Designing a minibinder against an AbrB/MazE/SpoVT family protein

A protein surface that mixes charged loops with exposed hydrophobic side chains poses a chemical problem: a binder must cover the nonpolar groups while offering partners to the polar groups it takes away from water. The site considered here was such a surface, on an AbrB/MazE/SpoVT family DNA-binding domain-containing protein from Bacteroidales.

Target sequence: MIKLLEHTRRPDITFCRNGRIYITARVARLLSLRPGDALNIAVSNGEYLLHAIHLHNAIGRHEAQCFPTKKGRGNNLSANSVRLCRALLNSVGVTADRASYMIGEAFVQDSVTYVPIITLHPL

Starting design, a helical minibinder of 89 residues: SPELLAIIRMFFLMSLSDDQTNRLAEKEEAVEALLERYAEDEEGAAAFYAQMGITLAEGLEAYRREVEDAEPPEPDEAVQRALDRLLDQ

This is the structural model for those sequences.
């Protein structure tokens, strides 16, 4: 088997052990994330599913609240949660300081958009 | 207010260097408790923005630009007084 291309796609989301989460504009658009909204991860049948908690519903809940990426011009976002990042990285067996992932196909359930994280093929 | 806390948290996290982020990683709950106190205290919001080296007016403008499709939160009376005090500096 000949691999014609190797890692030609950029990551969709990055989790860092220091708590920083880097969210591409593509993911932000799929989840309708804006600054102030929170990012969360649900676990279902061994899958990790991104979903948004919009600002009105995030009152009193502050973990992984999104903010603009300081250096970017696009709609890339950052968020901060040591607990979320370490829970994910430990659960998937990553010992490095960070891991980057592609996403799967978004779907809607109970009026909530979920975006799967492809954790089996880290970048 | 939850809206003011969200604004304060965003500016705090946006201002951190990579080194500061690493150093505060083990203190996430304590940092959040501190930010909550600033958001609840009449003079706390003003003191927070002064520590960050920006005026409250600059902070509110930057927040408005980043969430321009969302309705901006209304500051409570205590926050409004802190804003007025900062703008006189």
């Amino acid at each position: 088997m000949i691999k014609l291309l190797e890692h030609t796609r950029r990551p969709d989301i990055t989790f860092c052990r220091n708590g920083r989460i880097y969210i591409t504009a593509r993911v932000a658009r799929l989840l309708s994330l804006r600054p102030g909204d929170a990012l969360n991860i649900a676990v279902s049948n061994g899958e990790y599913l991104l979903h948004a908690i919009h600002l009105h519903n995030a009152i009193g809940r502050h973990e992984a609240q999104c903010f603009p990426t300081k250096k970017g011009r696009g709609n890339n976002l950052s968020a901060n949660s040591v607990r979320l990042c370490r829970a994910l990285l430990n659960s998937v067996g990553v010992t490095a300081d960070r891991a980057s992932y592609m996403i799967g196909e978004a779907f809607v359930q109970d009026s909530v958009t979920y975006v799967p994280i492809i954790t089996l093929h880290p970048l | 207010s939850p809206e003011l806390l969200a604004i304060i948290r965003m500016f705090f996290l946006m201002s951190l260097s990579d080194d500061q982020t690493n150093r505060l990683a083990e203190k996430e709950e304590a940092v959040e408790a501190l930010l909550e106190r600033y958001a609840e205290d009449e003079e706390g919001a003003a003191a927070f923005y002064a520590q960050m080296g920006i005026t409250l007016a600059e902070g509110l403008e930057a927040y408005r630009r980043e969430v321009e499709d969302a309705e901006p939160p209304e500051p409570d009376e205590a926050v409004q007084r802190a804003l007025d005090r900062l703008l006189d500096q």

Binding was never measured, and every structure and outcome below is a computed prediction. Each trial altered the best design so far, called the template. Target residues are always identified as such, and all others belong to the binder.

In trial 1, the A25L variant of the template was a weaker predicted binder. A25, in helix 2, had rested against target N18, and with leucine there the binder could not be placed reliably. The larger side chain probably lacked room, and alanine stayed.

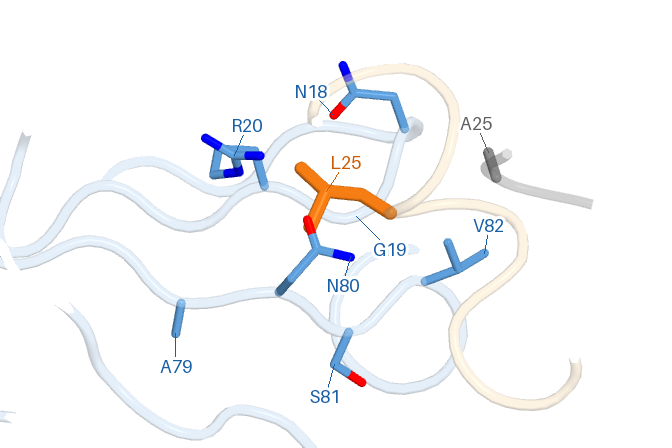
A25L is laid onto the template's pose near target N18, R20 and N80, with the old side chain gray, the new one orange and target residues blue. These views use one predicted model apiece and draw its polar contacts as dashes; the text counts only contacts that most of the models share.

When trial 2 made A6R and L13F in helix 1, predicted affinity climbed sharply. A6 had only grazed target Q65, whereas R6 lay against target I59 and formed a backbone hydrogen bond with target Q65. F13 kept leucine's packing against target F67 and N80 and its backbone hydrogen bond to target R20. The binder also shifted, taking E28 away from the like charge of target E63 and giving E29 a salt bridge to target R61. Arginine's reach and phenylalanine's broad ring may both have helped, but their effects could not be separated. Both changes entered the template.

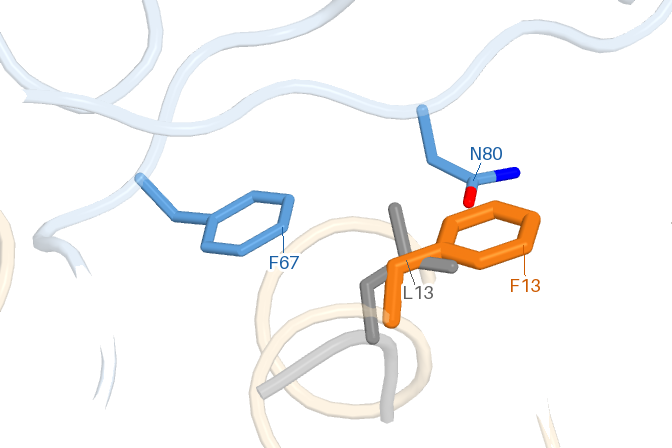
L13F is shown beside target F67 and N80.

Compared with this template, the binder carrying R6P and E28R in trial 3 showed a large loss of predicted affinity. No dependable complex emerged. R6 had contacted target I59 and Q65, while E28, in helix 2, had hydrogen-bonded to target H62 and the backbone of target V82 and R83. Proline can distort a helix, and arginine cannot replace a carboxylate as a hydrogen-bond acceptor, so either could have been responsible. Neither was kept.

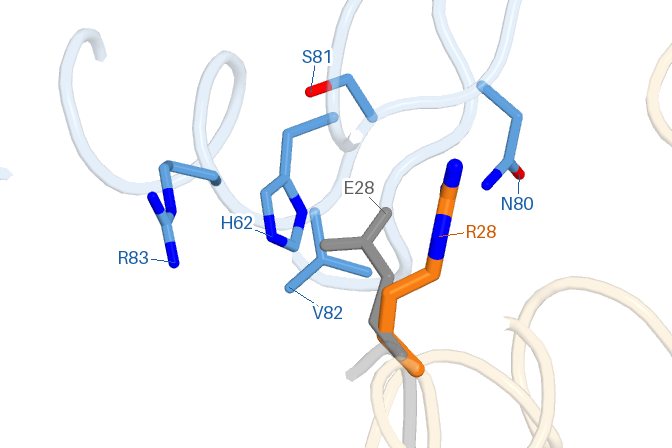
E28R is overlaid on the template's pose near target H62, V82 and R83.

The verdict on E36N in trial 4 was reduced predicted binding. This helix 2 residue traded a salt bridge and packing with target R61 for a hydrogen bond. Farther away, M10 lost contact with target P35 and F67, so the cost may have come from a wider loosening more than from the missing charge. E36 remained.

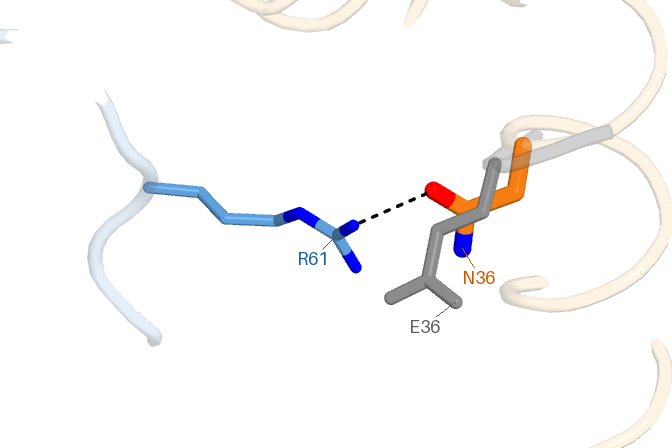
E36N is shown with target R61.

In trial 5, E28V made the template a far weaker binder in the model, and was discarded. No binding arrangement could be assigned with confidence. Valine was probably too short and nonpolar to replace glutamate's hydrogen bonds to target H62, V82 and R83, and its branching also suits helices poorly.

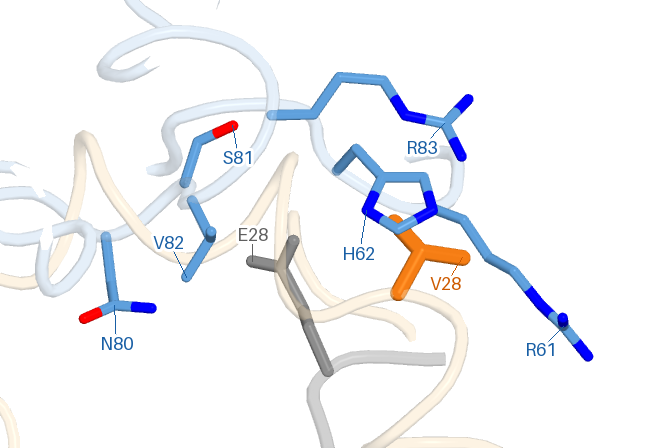
E28V is laid onto the template's pose beside target R61, H62, V82 and R83.

With R9L in trial 6, computed affinity fell steeply. From helix 1, R9 had packed against target I59 and hydrogen-bonded to target Q65 and the backbone of target E63; the variant had no trustworthy placement. Leucine presumably lacked the reach and hydrogen-bond donors to engage this loop, and arginine stayed.

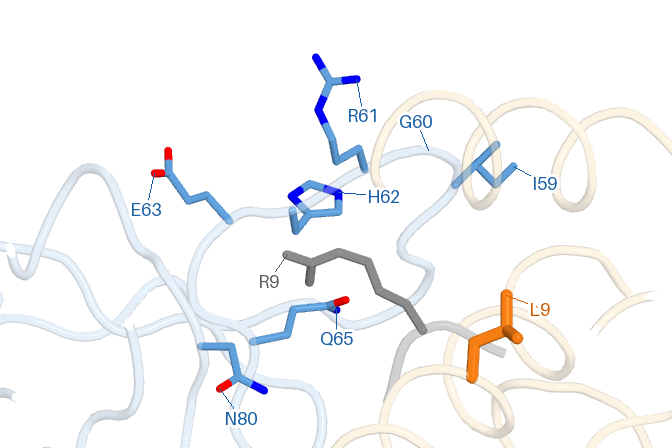
R9L is shown among target I59, E63 and Q65.

Relative to the template, the F13N binder of trial 7 showed a loss of predicted affinity. Asparagine still touched target F67 and N80 and even hydrogen-bonded to the latter, but the backbone bond to target R20 disappeared. A small amide seemed a poor substitute for a ring beside an aromatic neighbor. F13 was retained.

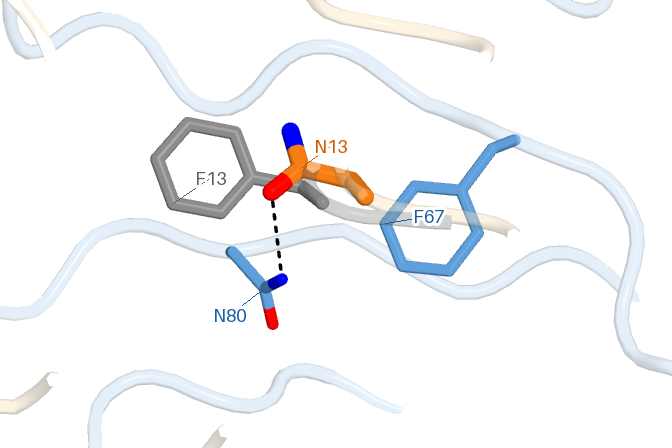
F13N is shown next to target F67 and N80.

For E32N in trial 8, the verdict was essentially unchanged predicted binding, and the template stood. In helix 2, asparagine preserved glutamate's packing against target R61 and added a hydrogen bond to that residue's backbone. Negative charge appeared unnecessary here.

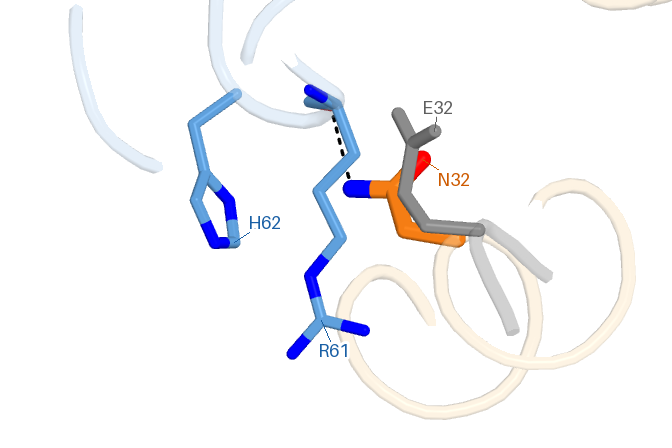
E32N is shown with target R61 and H62.

The F13P variant in trial 9 was predicted to be a much weaker binder and was dropped. It could not be positioned convincingly. Proline removed the aromatic ring from target F67 and N80 and probably also disrupted helix 1, which would explain why it fared worse than asparagine.

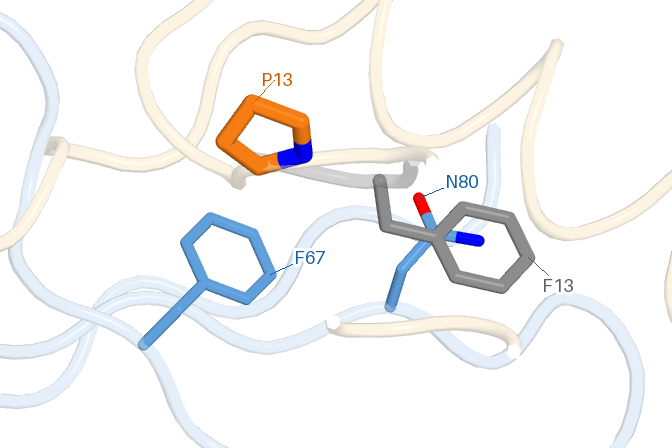
F13P is overlaid on the template's pose by target F67 and N80.

When trial 10 made E28L, modelled affinity dropped sharply, again without a reliable complex. Leucine favors helices and might have packed against target H62 and V82, yet it fared like valine. Loss of the carboxylate and its hydrogen bonds was the likeliest shared cause, and E28 stayed.

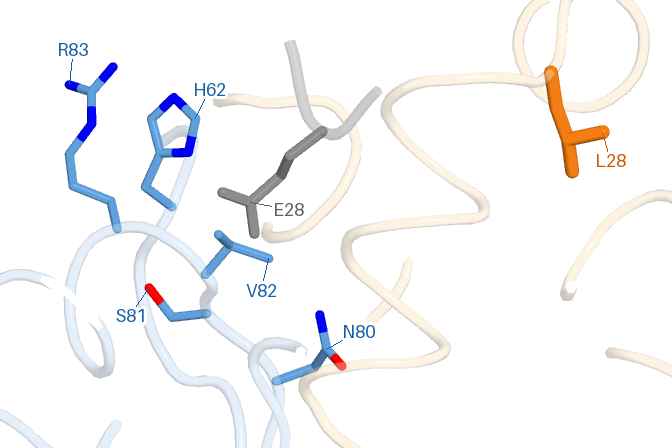
E28L is laid onto the template's pose near target H62, V82 and R83.

Against the template, the binder carrying E3S and E29D in trial 11 showed little change in predicted affinity. Position 3, in helix 1, lost a glancing contact with target N57. In helix 2, the shorter D29 kept a hydrogen bond to target H62 but gave up salt bridges to target R61 and R83. Those bridges were perhaps worth little, or were offset by new R6 hydrogen bonds to the backbone of target L55 and N57. Neither change was adopted.

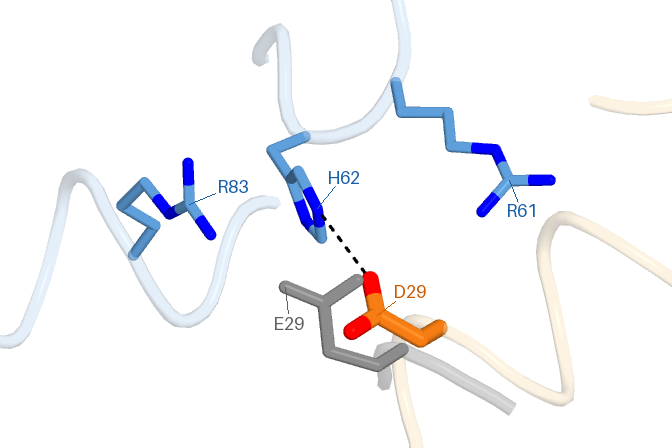
E29D is shown with target R61, H62 and R83.

The verdict on L24Y in trial 12 was improved predicted binding. L24, in helix 2, had made no lasting target contact, whereas tyrosine reached target V82. Covering this nonpolar side chain plausibly outweighed the polar contacts lost elsewhere, including the salt bridge from E26 to target R86. R9 also moved its hydrogen bonding to the backbone of target R61. Y24 joined the template.

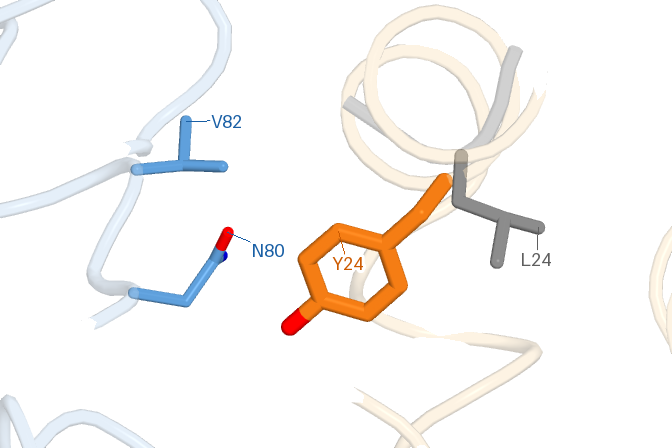
L24Y is shown beside target N80 and V82.

In trial 13, the D18S variant of the new template was a weaker predicted binder and was set aside. D18 had only brushed target N18 and Y22, and serine made no consistent contact, so the interface offered little explanation. Aspartate may have stabilized the beginning of helix 2.

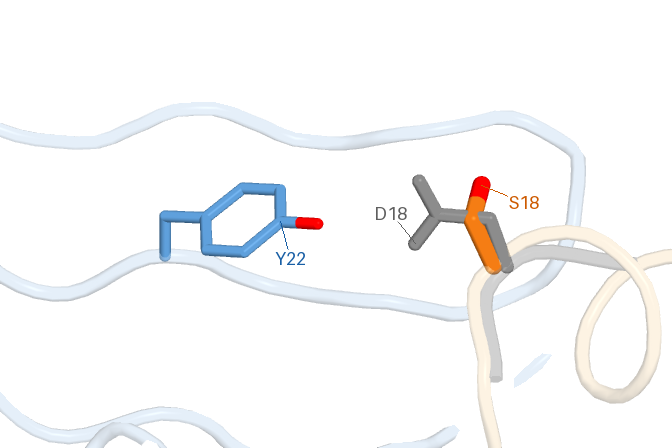
D18S is shown with target Y22.

With T21D and E36D, both in helix 2, predicted affinity fell heavily in trial 14, and the bound arrangement became uncertain. T21 had packed against target N18 and hydrogen-bonded to target R20, while E36 had paired with target R61. Burying a charge at position 21 could have been costly, though the shorter acid at 36 could not be ruled out. Both changes were rejected.

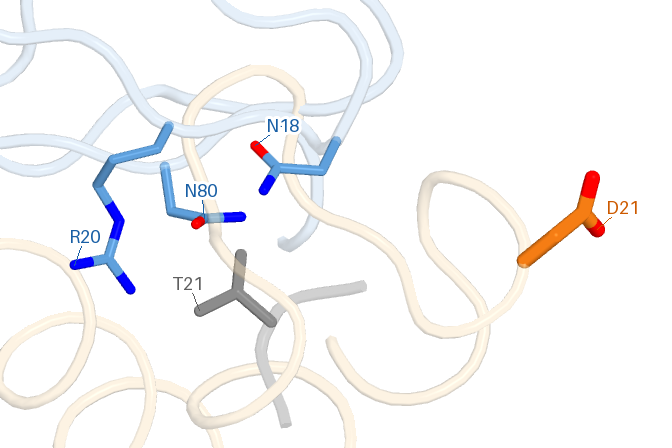
T21D is overlaid on the template's pose near target N18, R20 and N80.

Compared with the template, the M10A binder of trial 15 showed a loss of computed affinity. From helix 1, methionine had covered target Q65 and F67; alanine scarcely reached the former, and M14 lost contact with target P68. Shortening the side chain probably left a gap in the packing, and M10 was kept.

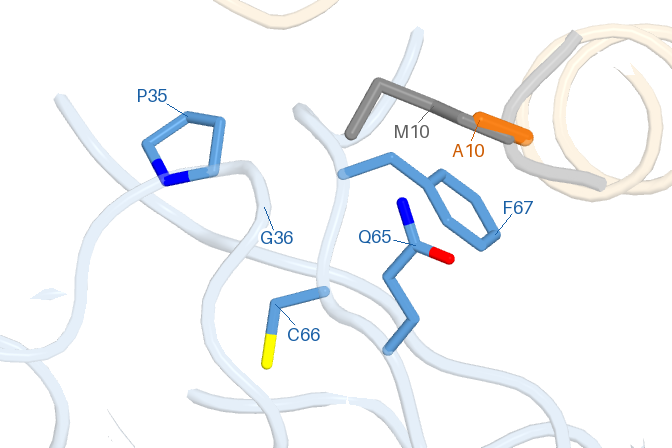
M10A is shown near target P35, Q65 and F67.

For E66S in trial 16, the verdict was stronger predicted binding. In helix 4, glutamate had only skimmed target P35 and P68, whereas serine settled against target P68. A small neutral side chain may have approached the nonpolar ring more easily than a hydrated carboxylate. S66 was carried forward.

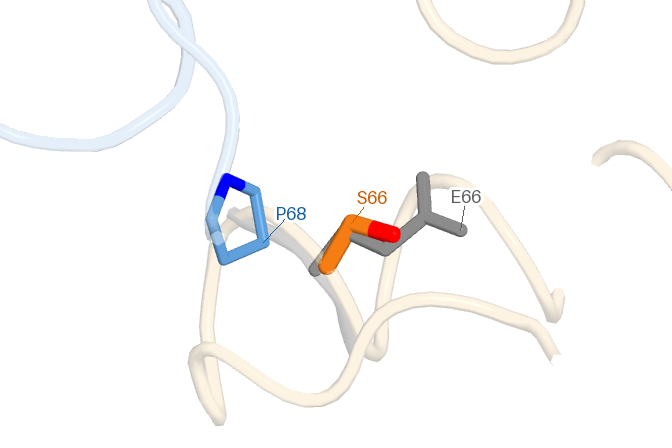
E66S is shown beside target P68.

In trial 17, the variant with N22D and E36K was predicted to bind about as well as the template, which stayed in place. In helix 2, D22 preserved the hydrogen bond to target N18, while K36 lost the salt bridge to target R61. That bridge thus seemed dispensable, at least here, where L5 and R9 gained contacts with target H62.

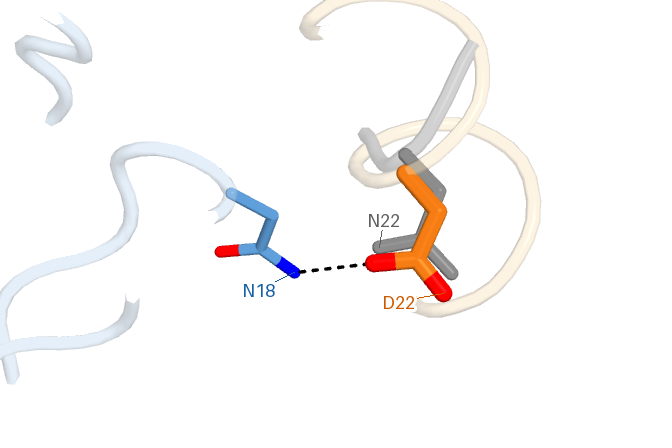
N22D is shown with target N18.

The best design came from trial 16 and carried A6R, L13F, L24Y and E66S. It had a confidently modelled interface and far better predicted binding than the start.

Final sequence: SPELLRIIRMFFFMSLSDDQTNRYAEKEEAVEALLERYAEDEEGAAAFYAQMGITLAEGLEAYRRSVEDAEPPEPDEAVQRALDRLLDQ

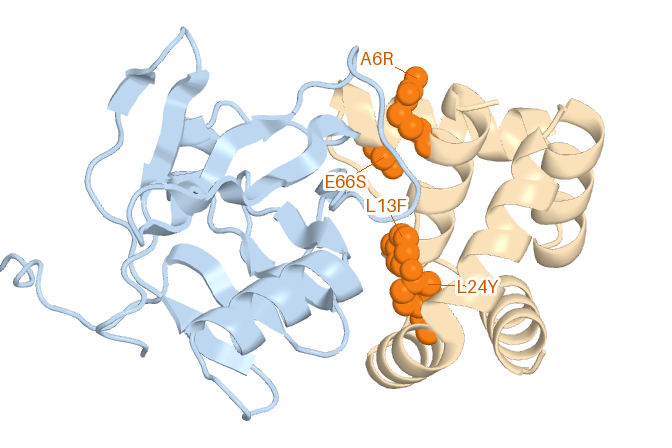
The final complex is shown with the target pale blue, the binder pale orange and the side chains that differ from the start as orange spheres.

The predictions favored an interface carried mainly by helices 1 and 2. Large hydrophobic side chains, M10 and F13, covered target F67 alongside the untested M14, while the long arginines R6 and R9 engaged the target loop around I59 and R61. Helix 2 did best with a hydrogen-bonding glutamate at 28 facing target H62, an aromatic ring at 24 against target V82, a small residue at 25 and aspartate at 18, with T21 retained beside target N18 and R20. In helix 4, a small neutral residue at 66 suited target P68. Positions 3, 22, 29 and 32 tolerated the polar replacements tried, and position 36 gave mixed results. The predictions argued against proline in helix 1, nonpolar replacements at 9 or 28, added bulk at 25 and smaller side chains at 10 or 13.